How does a small protein get a grip on a patch where leucines and prolines lie among charged side chains, mostly along a loop? Greasy groups favor burial, while charges and backbone need water or a polar partner. That was the problem facing a 70-residue minibinder against a HIRAN domain-containing protein from Bacilli. All structures and effects here are a model's predictions, plausible but never checked by experiment.

The target sequence was: MEKHKSLWLVWQNVDTRLFYHVATLSFFDSQYTFQYTHQSEGPQKLKDALKNGYLPHPMFPDLEKEYKSKDLFGAFKRRLPSEIRADFPMILNDLHLTKDYSEMDLLERTRGKLGSDQYSFEKPLKVVNGLLKTSFYINGMAYQNLPENWPDILKTNKKIKLQLEPDNPVDENAVAIYTDFGIKLGYVPRFYASGIAALLNNQMIPDLKINFVNEVGSSSWWVNIEFECELPPLNKDELTGLDPIFEQVI

The binder began as: MVRFSEEELDRIAEEYPELEHYVYNIRYARRKLEEAGSEDDEDWLDILRNLLNKYEARLQRALEEERRRR

## Variant 1: Tyr24Leu and Arg58Lys

In the starting binder, our first parent, Tyr24 on helix 2 rested on target Pro61, and Arg58 on helix 3 touched target Leu55. Changing them to leucine and lysine left expected affinity about the same. Both replacements kept those contacts, although binder Lys54 lost touch with target Leu55. The parent stayed.

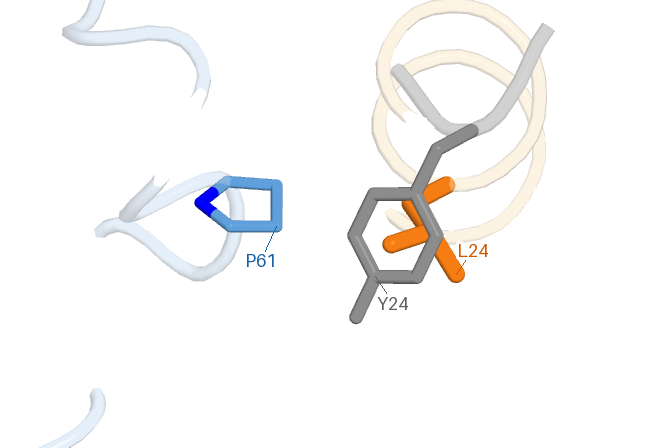
Tyr24Leu beside target Pro61, with the old side chain gray, the new one orange and the target blue. Here and below, any dashes link polar atoms that lie close in one sampled model; some don't hold up in repeat predictions, and the text doesn't count them.

## Variant 2: Tyr28Ile

Binder Tyr28, on helix 2, lay across target Pro61, Asp62 and Leu63, hydrogen bonding to the backbone of the last. With isoleucine, the design was about as likely to bind, by the model, and was not kept. Only the Pro61 and Asp62 contacts survived, suggesting that the hydrogen bond was dispensable.

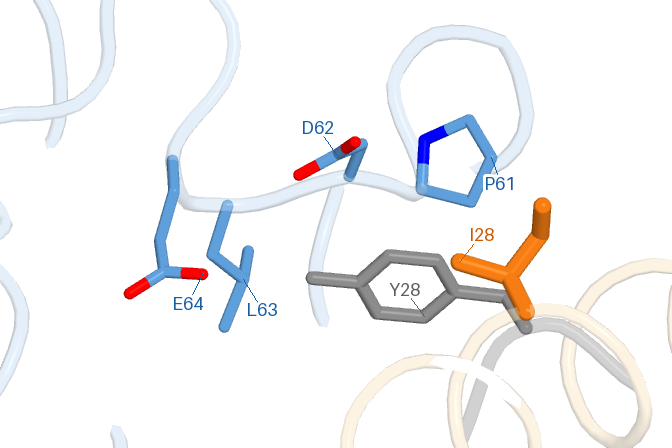
Tyr28Ile with target Pro61, Asp62, Leu63 and Glu64.

## Variant 3: Lys54Arg

On helix 3, binder Lys54 leaned against target Leu55. Arginine here was expected to enhance affinity, and this variant became the parent. It touched target Gly53 and Leu55 and hydrogen bonded to the backbone of Gly53 and Tyr54. Its broad guanidinium group probably bridged neighboring carbonyls better than lysine's single amine could.

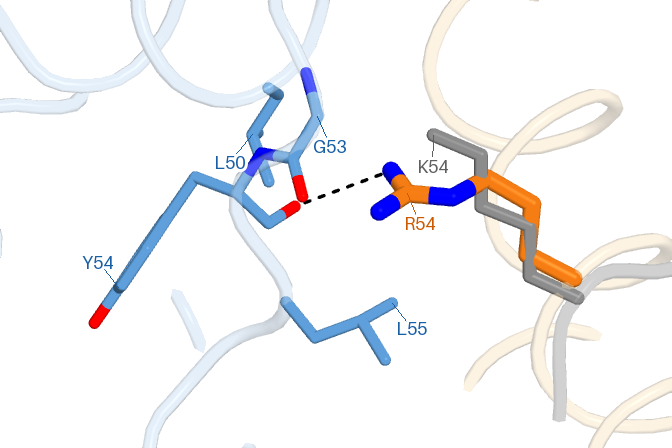
Lys54Arg with target Leu50, Gly53, Tyr54 and Leu55.

## Variant 4: Arg54Asn

Next, asparagine replaced that arginine, which had held the target backbone at Gly53 and Tyr54. The model rated binding less likely, so Arg54 stayed. No reliable placement of the binder emerged. Asparagine can also donate hydrogen bonds, but it may have been too short to reach.

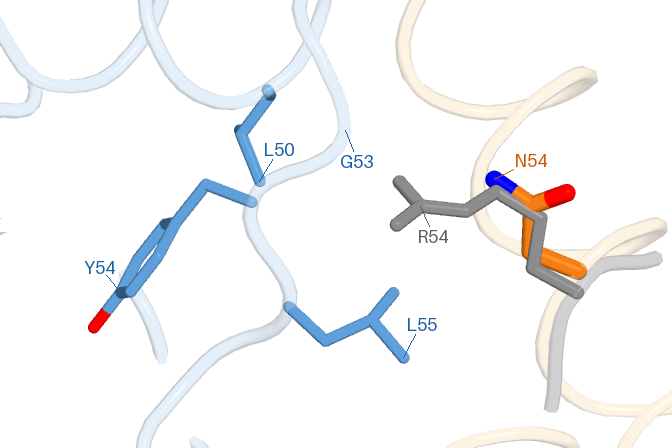
Arg54Asn with target Leu50, Gly53, Tyr54 and Leu55.

## Variant 5: Asp43Tyr and Arg54Val

Two residues on binder helix 3 changed together: Asp43, which formed a salt bridge with target Lys51, and Arg54, which held the target's loop backbone. The pair was expected to reduce affinity greatly and was dropped. The model could not place this binder with confidence. Losing either polar interaction might have been responsible.

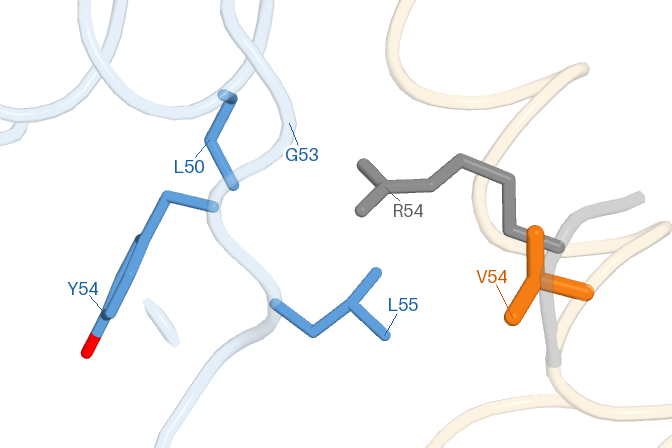
Arg54Val with target Leu50, Gly53, Tyr54 and Leu55.

## Variant 6: Tyr24Leu and Tyr55Leu

Leucines replaced binder Tyr24, against target Pro61, and binder Tyr55 on helix 3, against target Leu55. This design was more likely to bind, by the model, and both changes were carried forward.

Each leucine kept its predecessor's partner. Binder Asn25 gained a contact with target Pro56, and binder Tyr28 moved its hydrogen bond from the target's Leu63 backbone to Glu64. Smaller side chains perhaps let the helices settle differently, though neither change can be credited alone.

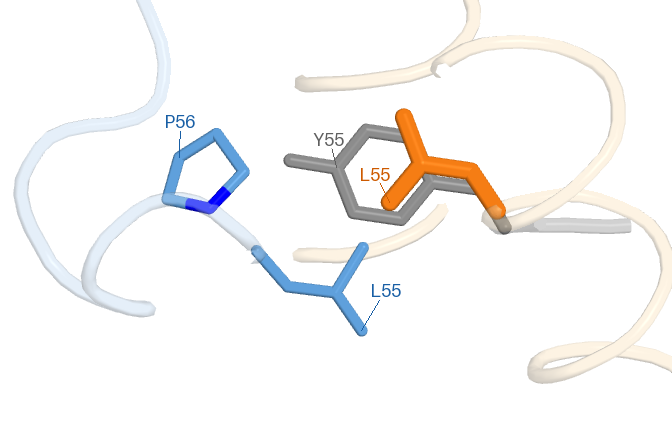
Tyr55Leu with target Leu55 and Pro56.

## Variant 7: Arg54Met

By now, binder Arg54 hydrogen bonded to the target backbone at Leu50, Gly53 and Tyr54. Methionine made modelled binding far less likely and was rejected. It touched only target Leu55, while the binder's own Leu55 lost contact with that residue. Length without hydrogen bond donors was apparently insufficient.

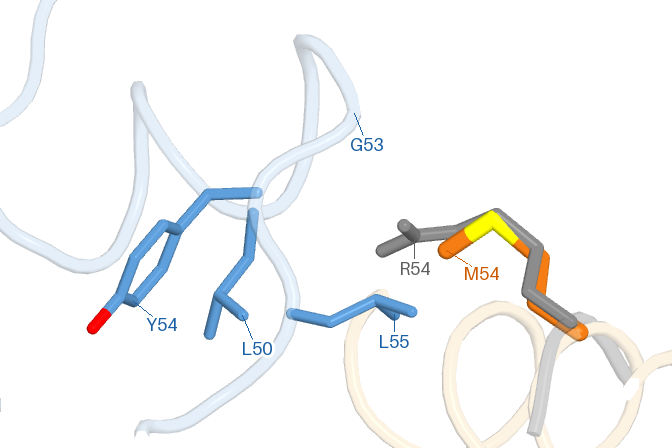
Arg54Met with target Leu50, Gly53, Tyr54 and Leu55.

## Variant 8: Arg54Leu

What about leucine in place of the same backbone-binding arginine? A large reduction in affinity was expected, and the parent stood. Leucine still met target Leu55 but made none of the hydrogen bonds, again pointing to arginine's polar tip as the useful part.

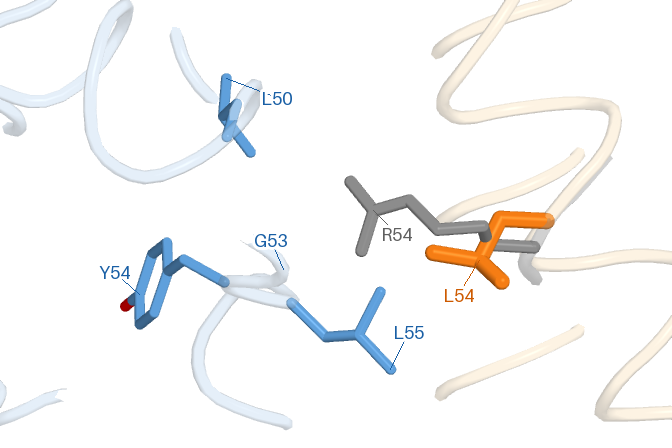
Arg54Leu with target Leu50, Gly53, Tyr54 and Leu55.

## Variant 9: Leu51Lys

Binder Leu51, on helix 3, nestled against target Leu50 and Pro56. By the model, the lysine variant was much less likely to bind, so leucine remained. There was no dependable arrangement to inspect, but burying a charge between nonpolar residues would plausibly be costly.

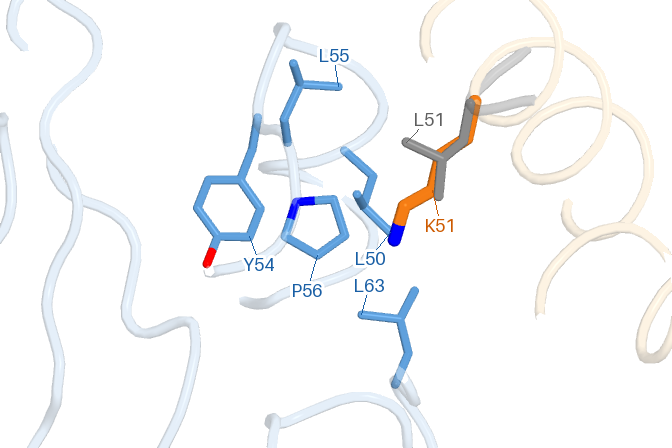
Leu51Lys, laid onto the parent's pose, with target Leu50, Tyr54, Leu55, Pro56 and Leu63.

## Variant 10: Lys32Arg

Over on helix 2, binder Lys32 lay against target Glu64 and formed a salt bridge with it. The change to arginine was expected to enhance affinity, giving a new parent. Arginine made the same contacts, so these alone did not explain the gain.

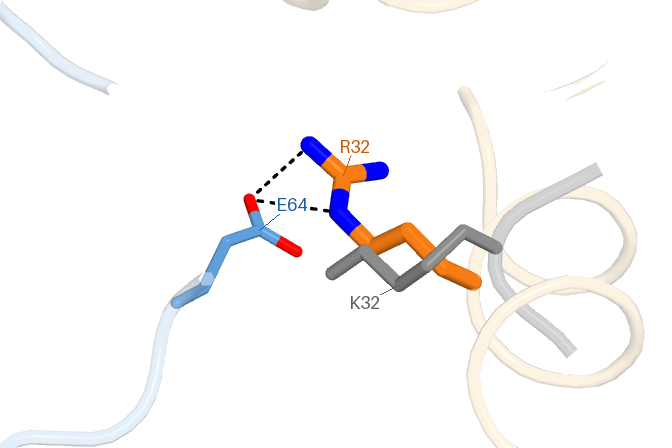
Lys32Arg with target Glu64.

## Variant 11: His21Pro and Leu51Ala

Binder His21, on helix 2, touched target Pro58, while binder Leu51 covered target Leu50 and Pro56. With proline and alanine in their places, predicted binding became far less likely. Neither was kept.

Pro21 still met target Pro58, but Ala51 only grazed target Leu50. Salt bridges from binder Arg31 to target Asp62 and binder Asp43 to target Lys51 disappeared, as did the hydrogen bond from binder Arg54 to target Gly53. Proline may have strained the helix, alanine may have left a cavity, or both.

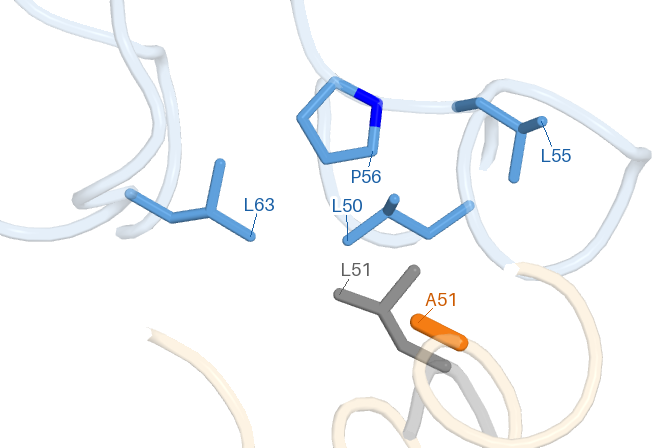
Leu51Ala with target Leu50, Leu55, Pro56 and Leu63.

## Variant 12: Ile47Ala

From helix 3, binder Ile47 pressed against Lys47, Leu50 and Lys51 on a target helix. Trimming it to alanine was expected to reduce affinity sharply, and the parent was retained. The binder adopted a different pose, with Ala47 against target Pro233. Isoleucine's bulk had probably helped anchor the original arrangement.

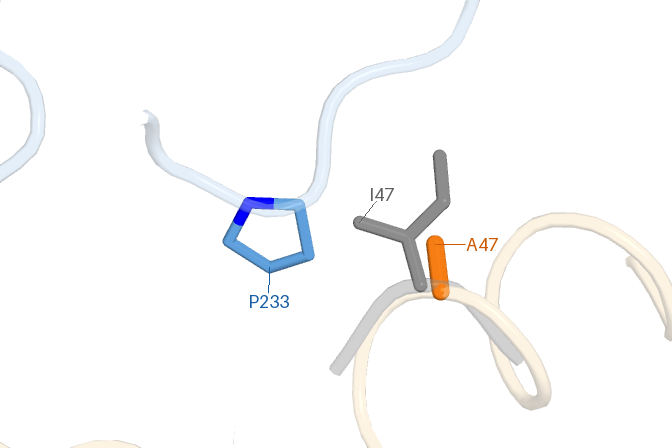
Ile47Ala near target Pro233, with the old binder laid onto the new pose.

## Variant 13: Asn25Ala

Binder Asn25, on helix 2, touched target Pro56 and Pro61. The model found the alanine variant more likely to bind, and it took over as parent. Ala25 touched only Pro61. Removing a polar amide from beside two nonpolar rings may have helped, as may alanine's preference for helices.

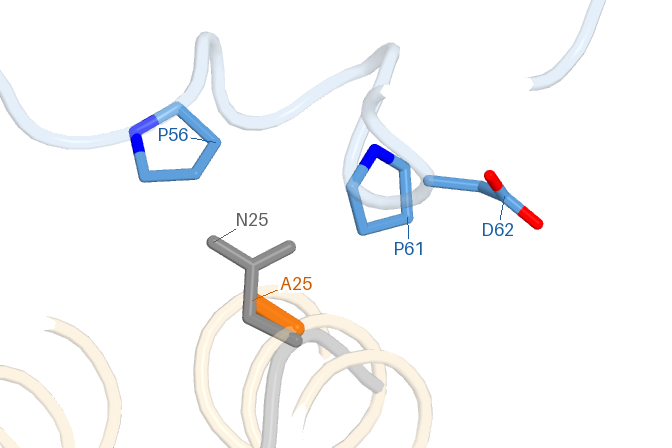
Asn25Ala with target Pro56, Pro61 and Asp62.

## Variant 14: Trp44Ile

Early in helix 3, binder Trp44 spanned target Lys47, Leu50 and Leu63. Expected affinity fell steeply with isoleucine, which was discarded. The binder's position became uncertain. Although hydrophobic, isoleucine was presumably too small to bridge the target's helix and loop as the indole ring had.

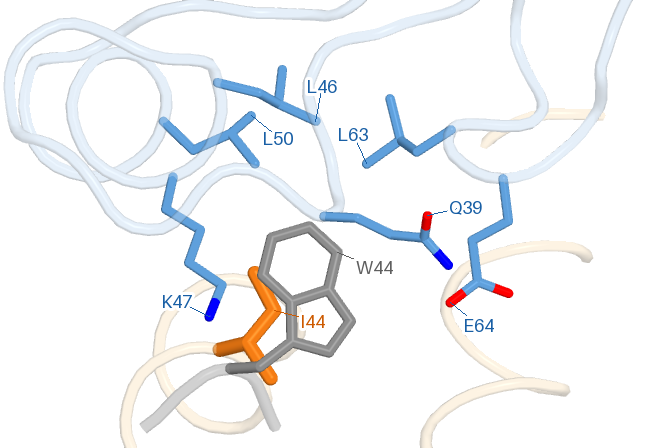
Trp44Ile with target residues including Lys47, Leu50 and Leu63.

## Variant 15: Asp43Trp

This time binder Asp43, the salt bridge partner of target Lys51, changed alone. Tryptophan left the design far less likely to bind, by the model, so aspartate stayed. The ring lay against target Lys47, but that contact seemingly could not replace the charge pair.

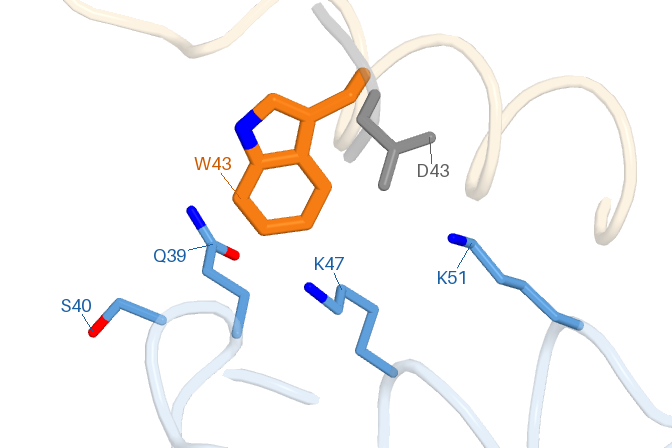
Asp43Trp with target Gln39, Ser40, Lys47 and Lys51.

## Variant 16: Leu51Tyr

Tyrosine took the place of binder Leu51, which sat on target Leu50 and Pro56. This change was expected to reduce affinity greatly and was not adopted. Tyr51 reached target Leu55, Pro56 and Leu63 and hydrogen bonded to the Pro61 backbone. However, it no longer touched target Leu50, and binder Arg54 lost its hydrogen bond there. The larger ring probably disturbed the fit despite its new contacts.

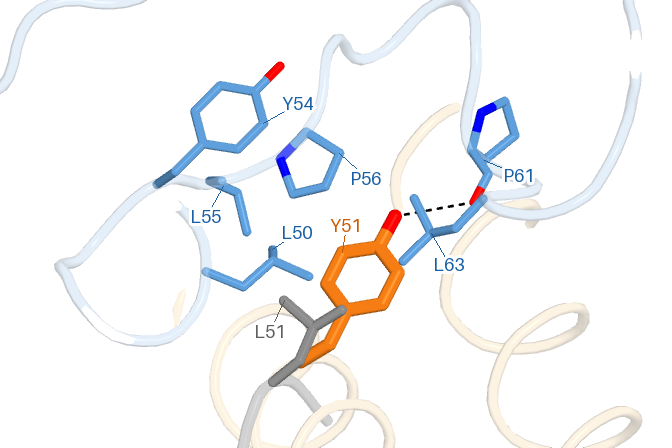
Leu51Tyr with target Leu50, Tyr54, Leu55, Pro56, Pro61 and Leu63.

## What the predictions favored

The best design was variant 13, carrying Tyr24Leu, Asn25Ala, Lys32Arg, Lys54Arg and Tyr55Leu. By the model, it was far more likely to bind than the starting design, and its interface was confidently predicted.

Its sequence was: MVRFSEEELDRIAEEYPELEHYVLAIRYARRRLEEAGSEDDEDWLDILRNLLNRLEARLQRALEEERRRR

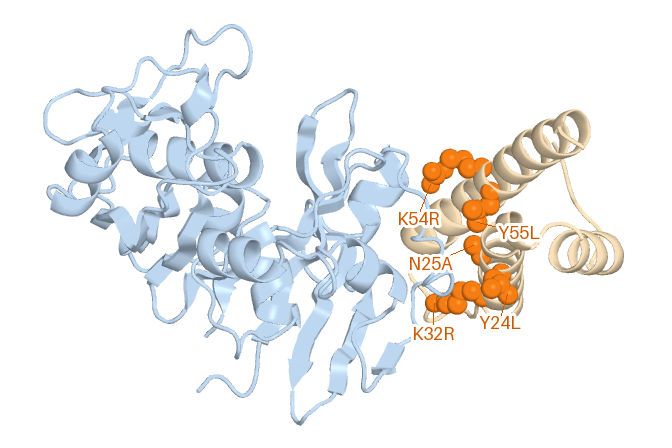
The final complex, with the target pale blue, the binder pale orange and the changed side chains as orange spheres.

So what did this target want? The predictions favored a closely fitted hydrophobic core of binder Trp44, Ile47 and Leu51 around target Leu50. Beside it, they favored Arg54, with both the reach and the donors to hold the target's backbone. At the edges, they preferred complementary charges: binder Asp43 facing target Lys51, and binder Arg32 facing target Glu64. Near target Pro61, a small alanine suited binder position 25, while positions 24 and 28 tolerated aliphatic replacements.

The things to avoid, on these predictions, were smaller side chains at binder positions 44 and 47, a charge or a bulky ring at 51, an aromatic residue in place of the acid at 43, and a short or purely nonpolar side chain at 54.